# Tuning a minibinder against a DUF2780 protein

The surface covered by the binder was largely helical, with aromatic and aliphatic side chains set among lysines and other polar residues. It belonged to a DUF2780 domain-containing protein from Verrucomicrobiota. All structures and binding effects described here were predicted by computation, and none was measured.

Target sequence: MKTITRLLSTLALCALTIHTAQAFDLGKYTNKANEAISGGSTGSSQLLSLGTNLLKSFQGNEQATNAAKGLIKSFNAEHDLGVFNYYDQIKAAGLKPSQVQTWNDVKNPLSAIILERNFDFKESGLSDLVSKASGALQNNDSTSASNYLGQLKDAASLTSGQQLLLQKIQSNLFPVK

Starting binder, 65 residues in three helices: MMSEEEFDKRLEELAEKLIDLIKKSPKGSPARKRYISQLITFLAMVIAQTADELEEMFEELEKDL

Backbone model:
């Protein structure tokens, strides 16, 4: 209690003077975070890696940065349909070419996290399709991902929520310009 | 009053505390899941250099302690 209160008071004072984290060793703490998360929540290490890459690339673009922050918060809250609203905001953020490239590198691996946590089937054939679609998304193989997602849509009895999530994943598969 | 080095040191102390809380929390527990989410958000906000959201996150963490 006292330690957290002192840290909070210190940070409130620093916010009034507008500090930046110039000497913070992001690499060290990203590594320590991955070690602590390892074997825990599905997709948390991937969200950390993809999210930090996205925010690094989006620096200097306030609209894109705000959308990426919302995306990370929605992922953490498991508001998976809400994540795709931030996909839309990122696409509308006026990305420069390097930021477009990062977004095209990151969006399908991010969608794989949503696929894995919303499509858990006991039938081995359906479970294999999900694994193949997830692997294709993680590898940015948009054509293979489109095929596997289409097969999943045809073969499984999906809830309306699952159907909408698949539609959102499919509509974001191919590179944006 | 506070140097950039002191500010960065405080951020490191909070990162270490969050990591420790994760390690001490039972696997699969709601508390562990919350600490993981807070750590991801913390690192994202450090990268985005968003002091206001760092303060909000620290206030939420304090409720758990």

Each design introduced binder mutations into the working design, meaning the best so far, and was compared with it.

## 1. Positions 44 and 45

After mutating alanine 44 to threonine and methionine 45 to histidine, the modelled interface was plausibly more stable. In binder helix 2, Ala44 had scarcely reached the target, whereas Thr44 packed against target Leu48, Gly51, Thr52 and Ile72. His45 kept methionine's contact with target Lys69 and added Leu55 and Ile72. A glycine leaves a hollow on a helix surface, which the slightly larger threonine may have filled. Both mutations entered the working design.

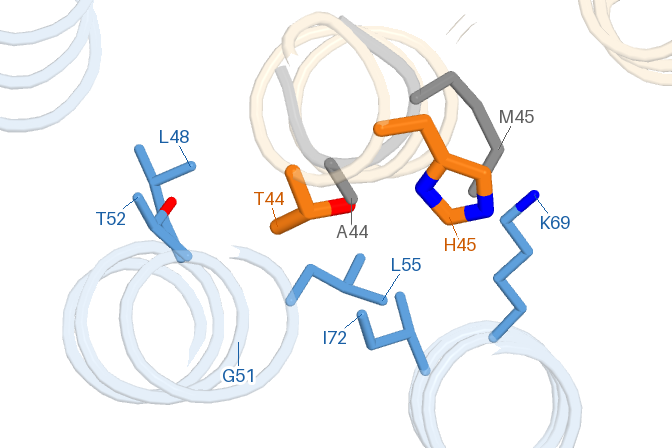
Alanine 44 to threonine and methionine 45 to histidine near target Gly51, Thr52, Lys69 and Ile72, with old side chains gray, new ones orange and target residues blue. These views use one predicted model apiece and draw its polar contacts as dashes; the text follows the consensus of the predictions, so the two can differ.

## 2. Positions 23 and 43

As a result of mutating lysine 23 to valine and leucine 43 to phenylalanine, predicted affinity decreased. Leu43, in helix 2, had nestled among target Phe24, Leu26, Tyr29 and Leu48. Phenylalanine gained Thr30 and Ala33 but lost Phe24, and the binder's neighboring Thr44 slipped off target Gly51 and Ile72. The shorter Val23 only grazed target Ala36. The rigid ring may have fitted poorly, and neither mutation was kept.

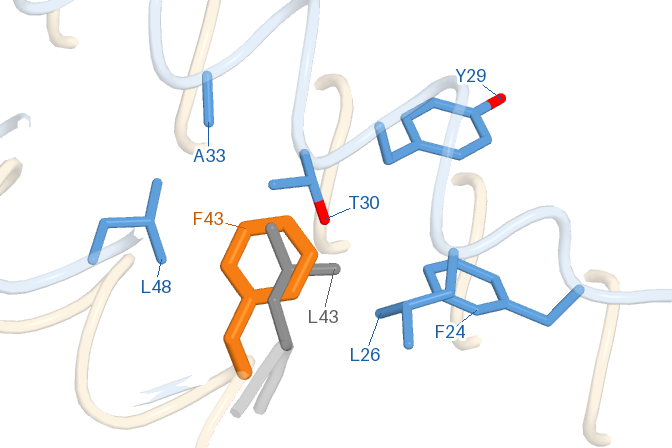
Leucine 43 to phenylalanine among target Phe24, Leu26, Tyr29 and Leu48.

## 3. Positions 8 and 39

Here mutating aspartate 8 to asparagine and leucine 39 to isoleucine raised predicted binding. Asn8, in helix 1, lay against target Ala23 as aspartate had, but without the charge. Ile39, in helix 2, made weaker contact with target Ala33 than leucine had. The contacts did not explain the gain. Both mutations were carried forward.

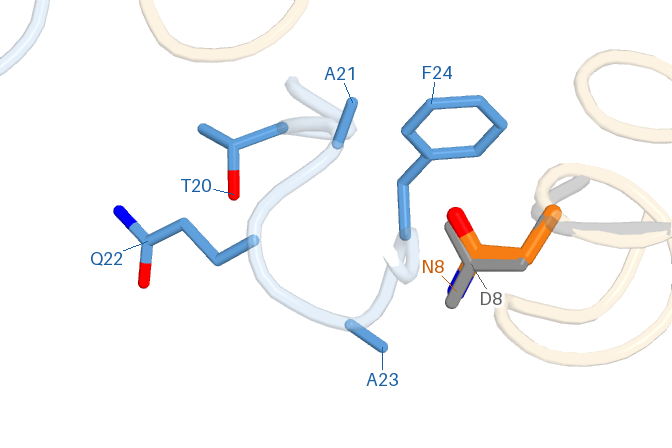
Aspartate 8 to asparagine beside target Gln22, Ala23 and Phe24.

## 4. Positions 43 and 52

Think of leucine 43 to valine with aspartate 52 to serine as a large downgrade to predicted binding. Val43 retained target Leu48 but lost Phe24, Leu26 and Tyr29, probably because it was too short to span that hydrophobic cluster. Binder position 52, in helix 3, had no lasting target contact before or after. The working design was unchanged.

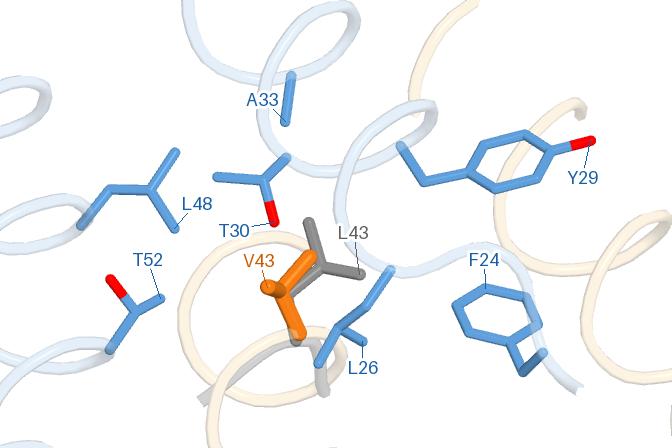
Leucine 43 to valine among target Phe24, Leu26, Tyr29 and Leu48.

## 5. Positions 10 and 40

With arginine 10 changed to threonine and isoleucine 40 to leucine, the modelled interface was plausibly much less stable. Binder position 10 touched target Thr10 either way. In helix 2, Leu40 kept target Leu47 but exchanged Ser44 for Leu48 and Asn76, while the binder's Thr41 lost its hydrogen bond to Asn76. Moving a side-chain branch may have been enough to disturb the neighbors. The pair was dropped.

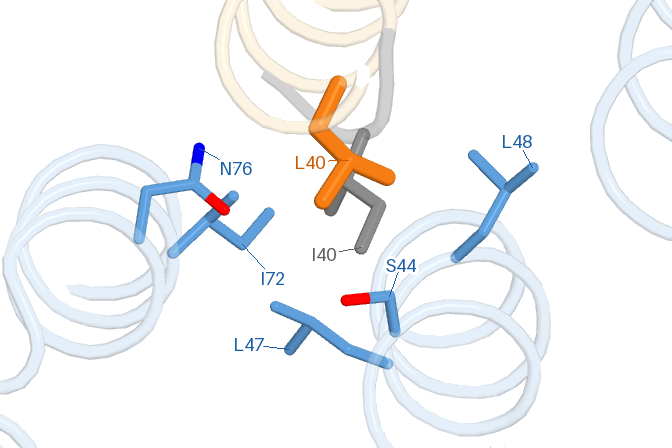
Isoleucine 40 to leucine near target Ser44, Leu47, Leu48 and Asn76.

## 6. Positions 44 and 65

As a result of mutating threonine 44 to phenylalanine and leucine 65 to glutamine, predicted affinity fell sharply. Phe44 added target Leu48 and Leu55 to threonine's contacts, but the binder lost the backbone hydrogen bond from Ser37 to target Asn76 and the packing of His45 against Lys69. The ring may have overfilled the space over target Gly51. At the binder's end, Gln65 also loosened leucine's contact with target Ile4. Neither was retained.

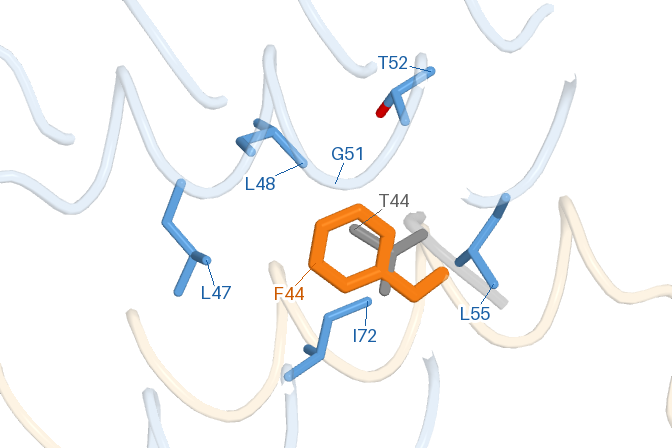
Threonine 44 to phenylalanine against target Leu48, Gly51, Thr52, Leu55 and Ile72.

## 7. Positions 12 and 60

Here mutating glutamate 12 to leucine and glutamate 60 to valine greatly lowered predicted binding. Glu12, in helix 1, had rested on target Phe24 and Tyr29, as a charged side chain can through its carbon stem. Leucine kept only Tyr29, and the binder shifted on the target. Position 60 made no stable target contact in either form. Both glutamates stayed.

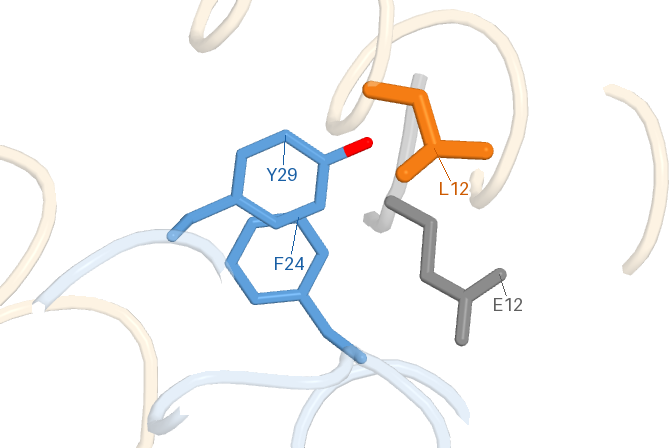
Glutamate 12 to leucine beside target Phe24 and Tyr29.

## 8. Positions 27 and 49

Think of lysine 27 to glutamate with glutamine 49 to serine as an upgrade to predicted binding. Both lay in binder loops, and position 27 only brushed target Gly39 and, as glutamate, Gly40. Gln49 had merely skimmed the target, whereas Ser49 formed a hydrogen bond to its Lys69. The binder's Ala48 also gained target Leu55, so the smaller serine may have let this loop settle closer. Both mutations joined the working design.

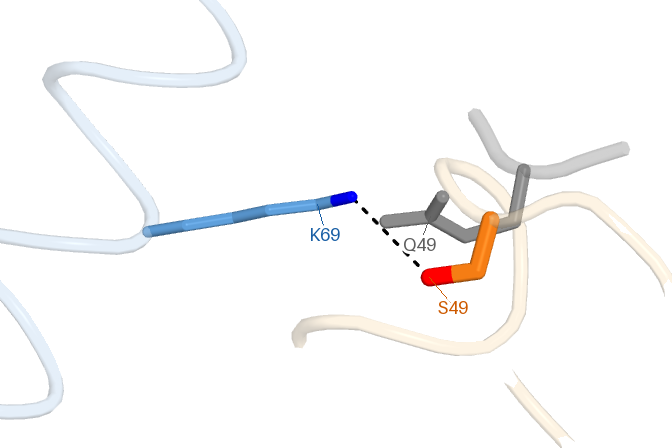
Glutamine 49 to serine beside target Lys69.

## 9. Positions 27 and 47

The modelled interface after mutating glutamate 27 to lysine and isoleucine 47 to proline was plausibly as stable as before. Lys27 made no lasting target contact. In the loop after helix 2, Pro47 preserved the backbone hydrogen bond to target Gln59 but gave up isoleucine's packing on Leu26, Lys56 and Gln59, and the binder moved. The contacts left unclear what offset these losses. The pair was not adopted.

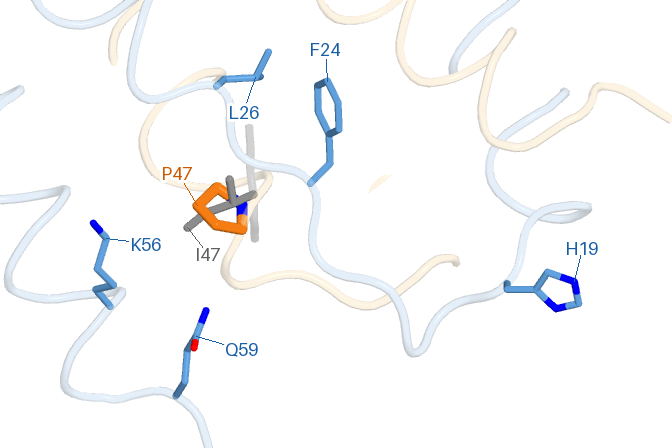
Isoleucine 47 to proline near target Leu26, Lys56 and Gln59.

## 10. Positions 27 and 55

With glutamate 27 changed to lysine and glutamate 55 to methionine, predicted affinity held. Lys27 grazed target Gly39. In helix 3, Glu55 had only brushed target Ser9, and methionine found no stable partner. Both positions seemed too peripheral to matter much, and the working design stood.

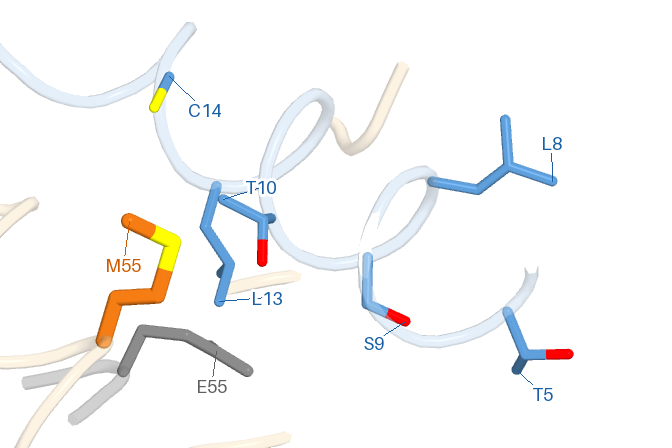
Glutamate 55 to methionine near target Leu8, Ser9 and Leu13.

## 11. Positions 32 and 52

Here mutating arginine 32 to leucine and aspartate 52 to tyrosine lowered predicted binding severely. Arg32, in helix 2, had donated a hydrogen bond to the backbone of target Ala36, which a leucine side chain cannot do. Asp52 had lacked a steady target partner. The variant could not be placed reliably on the target, so its contacts and the cause remained uncertain. It was discarded.

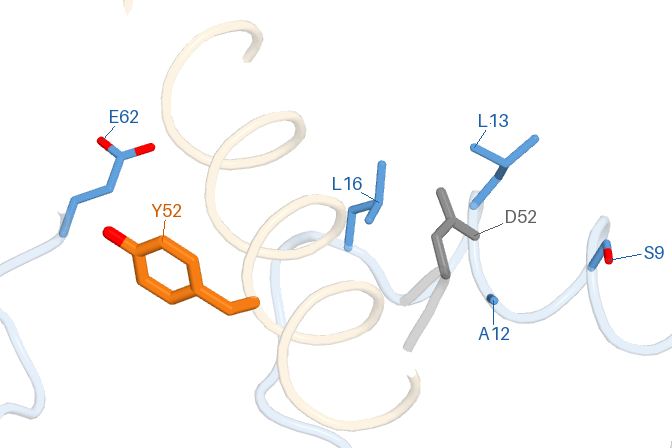
Aspartate 52 to tyrosine, laid onto the earlier design's pose, near target Ala12, Leu13 and Leu16.

## 12. Positions 27 and 45

Think of glutamate 27 to lysine with histidine 45 to tyrosine as neutral for predicted binding. Lys27 again made only glancing contact with target Gly39. Tyr45 packed against target Lys69 and Ile72 as histidine had, adding a hydrogen bond to the Lys69 backbone. Either ring apparently suited this spot, and the working design kept Glu27 and His45.

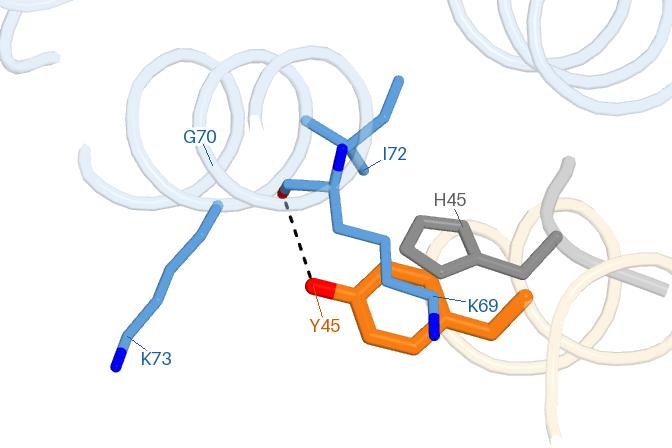
Histidine 45 to tyrosine beside target Lys69 and Ile72.

## 13. Positions 7, 37 and 47

After mutating phenylalanine 7 to leucine, serine 37 to lysine and isoleucine 47 to proline, the modelled interface was plausibly more stable. Leu7 loosened helix 1's contact with target Thr20. Lys37, in helix 2, kept serine's contacts with target Asn76 and added a hydrogen bond to that residue's backbone. Pro47 retained its backbone bond to target Gln59 and this time packed against Leu26, Leu55 and Lys56. Since proline had brought no gain in design 9, its companions may have mattered, though no mutation was tested alone. All three were carried forward.

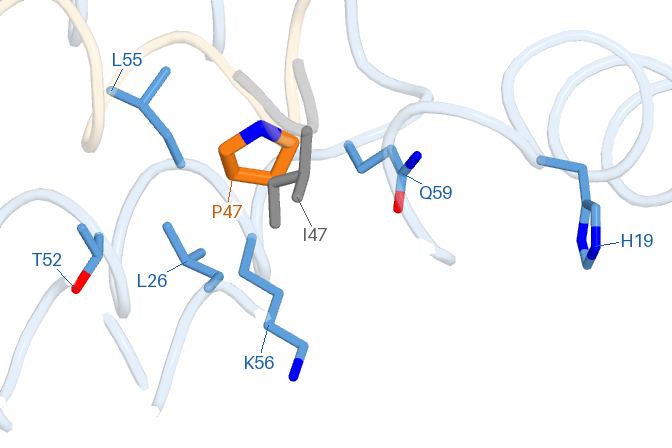
Isoleucine 47 to proline among target Leu26, Leu55, Lys56 and Gln59.

## 14. Positions 4 and 50

As a result of mutating glutamate 4 to tyrosine and threonine 50 to tyrosine, predicted affinity dropped steeply. Glu4, early in helix 1, had hydrogen-bonded to target His19 and touched Thr20, whereas Tyr4 lay against Leu16 and Ala23. Loop position 50 had no steady target partner either way, but the binder's nearby Pro47 and Ala48 lost target Leu55, suggesting a disturbed loop. Both mutations were set aside.

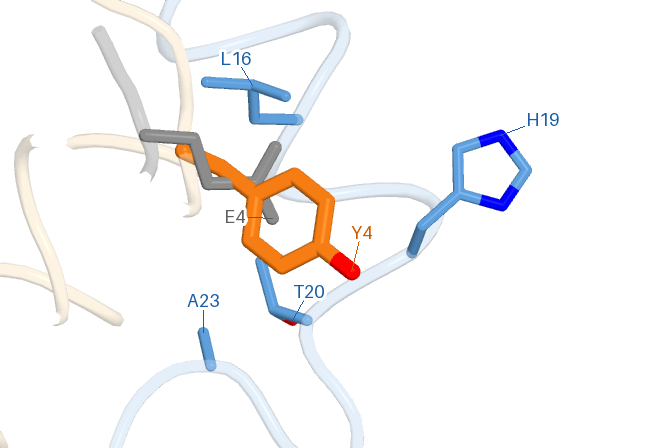
Glutamate 4 to tyrosine near target Leu16, His19, Thr20 and Ala23.

## 15. Positions 4 and 43

Here mutating glutamate 4 to leucine and leucine 43 to phenylalanine lowered predicted binding. The nonpolar Leu4 could not keep the hydrogen bond to target His19. Phe43 again traded target Phe24 for Thr30 and Ala33. The repeat strengthened the suspicion that this ring fitted poorly, and the working design was retained.

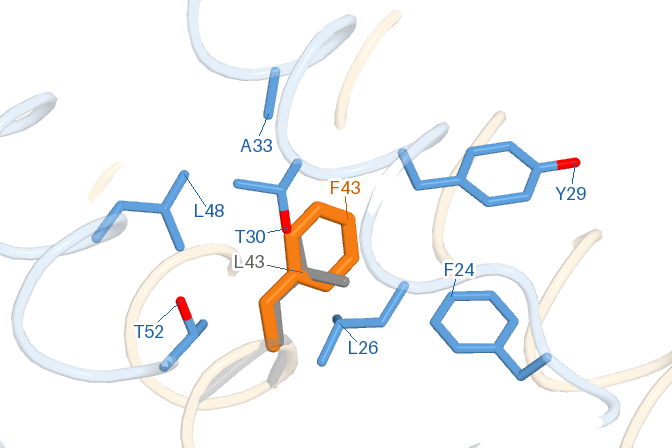
Leucine 43 to phenylalanine among target Phe24, Tyr29, Thr30 and Ala33.

## 16. Positions 46 and 50

Think of valine 46 to leucine with threonine 50 to phenylalanine as a downgrade to predicted binding. At the end of helix 2, Leu46 touched target Phe24 just as valine had, while Phe50 newly reached Thr17. However, the binder shifted, its Thr44 losing target Ile72 and its Ala48 losing Leu55. The added bulk may have cost packing elsewhere. Neither mutation was kept.

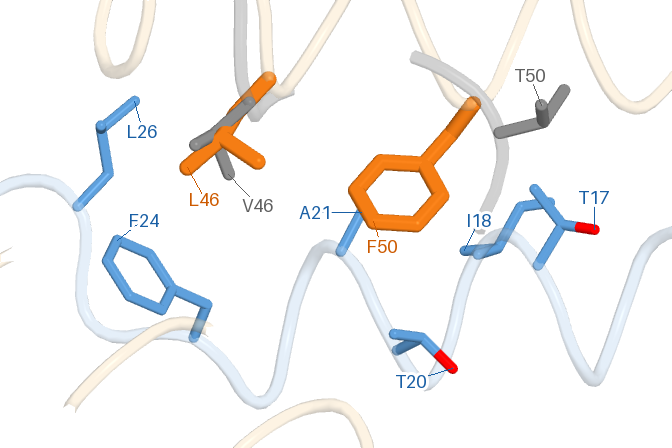
Valine 46 to leucine and threonine 50 to phenylalanine near target Thr17 and Phe24.

## 17. Positions 37 and 43

The modelled interface after mutating lysine 37 to arginine and leucine 43 to tyrosine was plausibly far less stable. Arg37 lost lysine's hydrogen bond to the backbone of target Asn76. Tyr43 kept target Phe24 but lost Leu26, Tyr29 and Leu48, and the binder's Glu16 no longer bonded to Tyr29. A large ring with a hydroxyl probably suited this hydrophobic cluster badly. The pair was rejected.

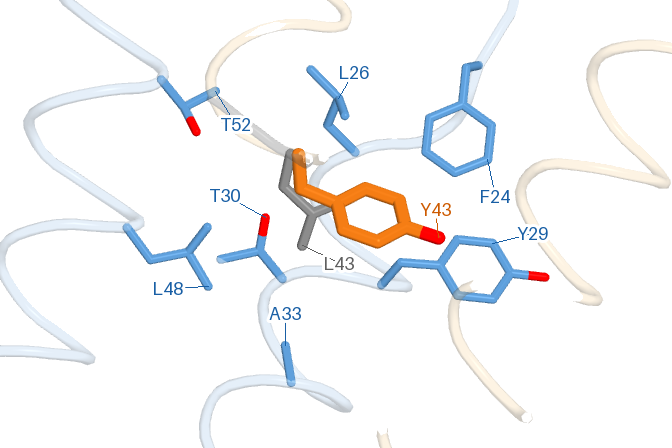
Leucine 43 to tyrosine among target Phe24, Leu26, Tyr29 and Leu48.

## 18. Positions 19 and 50

As a result of mutating isoleucine 19 to methionine and threonine 50 to leucine, predicted affinity decreased greatly. In helix 1, Met19 added target Tyr29 and Ala36 to isoleucine's Lys32 and Ala33, and Leu50 reached target Lys69. Yet the binder moved, its Glu16 losing the hydrogen bond to target Tyr29 and its His45 losing Ile72. The new contacts seemingly displaced more useful ones, and both mutations were dropped.

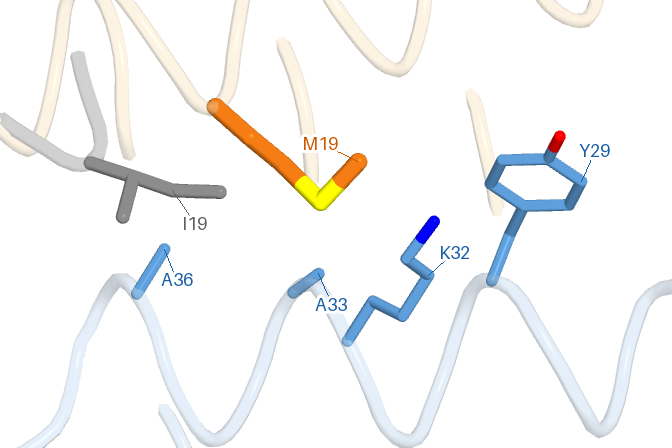
Isoleucine 19 to methionine beside target Tyr29, Lys32, Ala33 and Ala36.

## What the target wanted

Design 13 was the overall best, combining its own mutations with those of designs 1, 3 and 8. Its interface was modelled with confidence, and it was predicted to bind far better than the starting binder.

Final binder: MMSEEELNKRLEELAEKLIDLIKKSPEGSPARKRYIKQIITFLTHVPASTADELEEMFEELEKDL

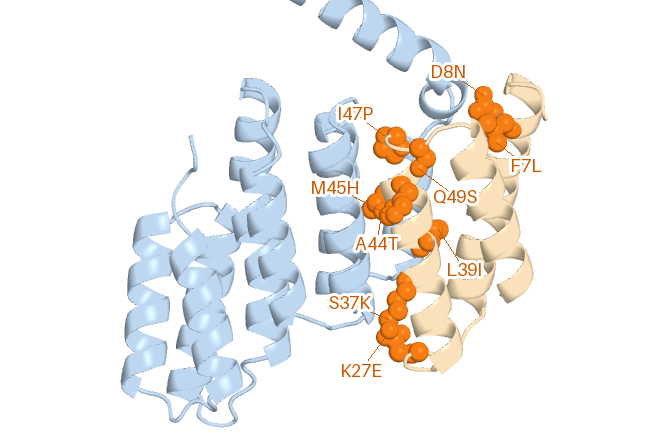
The whole final complex, with the target pale blue, the binder pale orange and side chains that differ from the start as orange spheres.

Because mutations came in groups, the lessons for single positions remained inferences. The predictions favored an interface centered on binder helix 2 and the following loop. Leucine at 43 fitted among target Phe24, Leu26, Tyr29 and Leu48, and every design with a smaller or aromatic replacement fared worse. They also favored isoleucine at 40, a compact threonine at 44 over target Gly51, and histidine or tyrosine at 45 against target Lys69 and Ile72. The loop did well with proline at 47 and small residues at 48 and 49.

Around that core, the best models used polar side chains: binder Glu4 at target His19, Glu12 and Glu16 at Tyr29, Arg32 at the backbone of Ala36, and Lys37 and Thr41 at Asn76. Binder position 27 appeared to tolerate either charge. The predictions argued against swapping those polar residues for hydrophobic ones where that was tried, and against extra bulk at binder positions 43, 44 and 50, where added contacts repeatedly came at the expense of existing ones.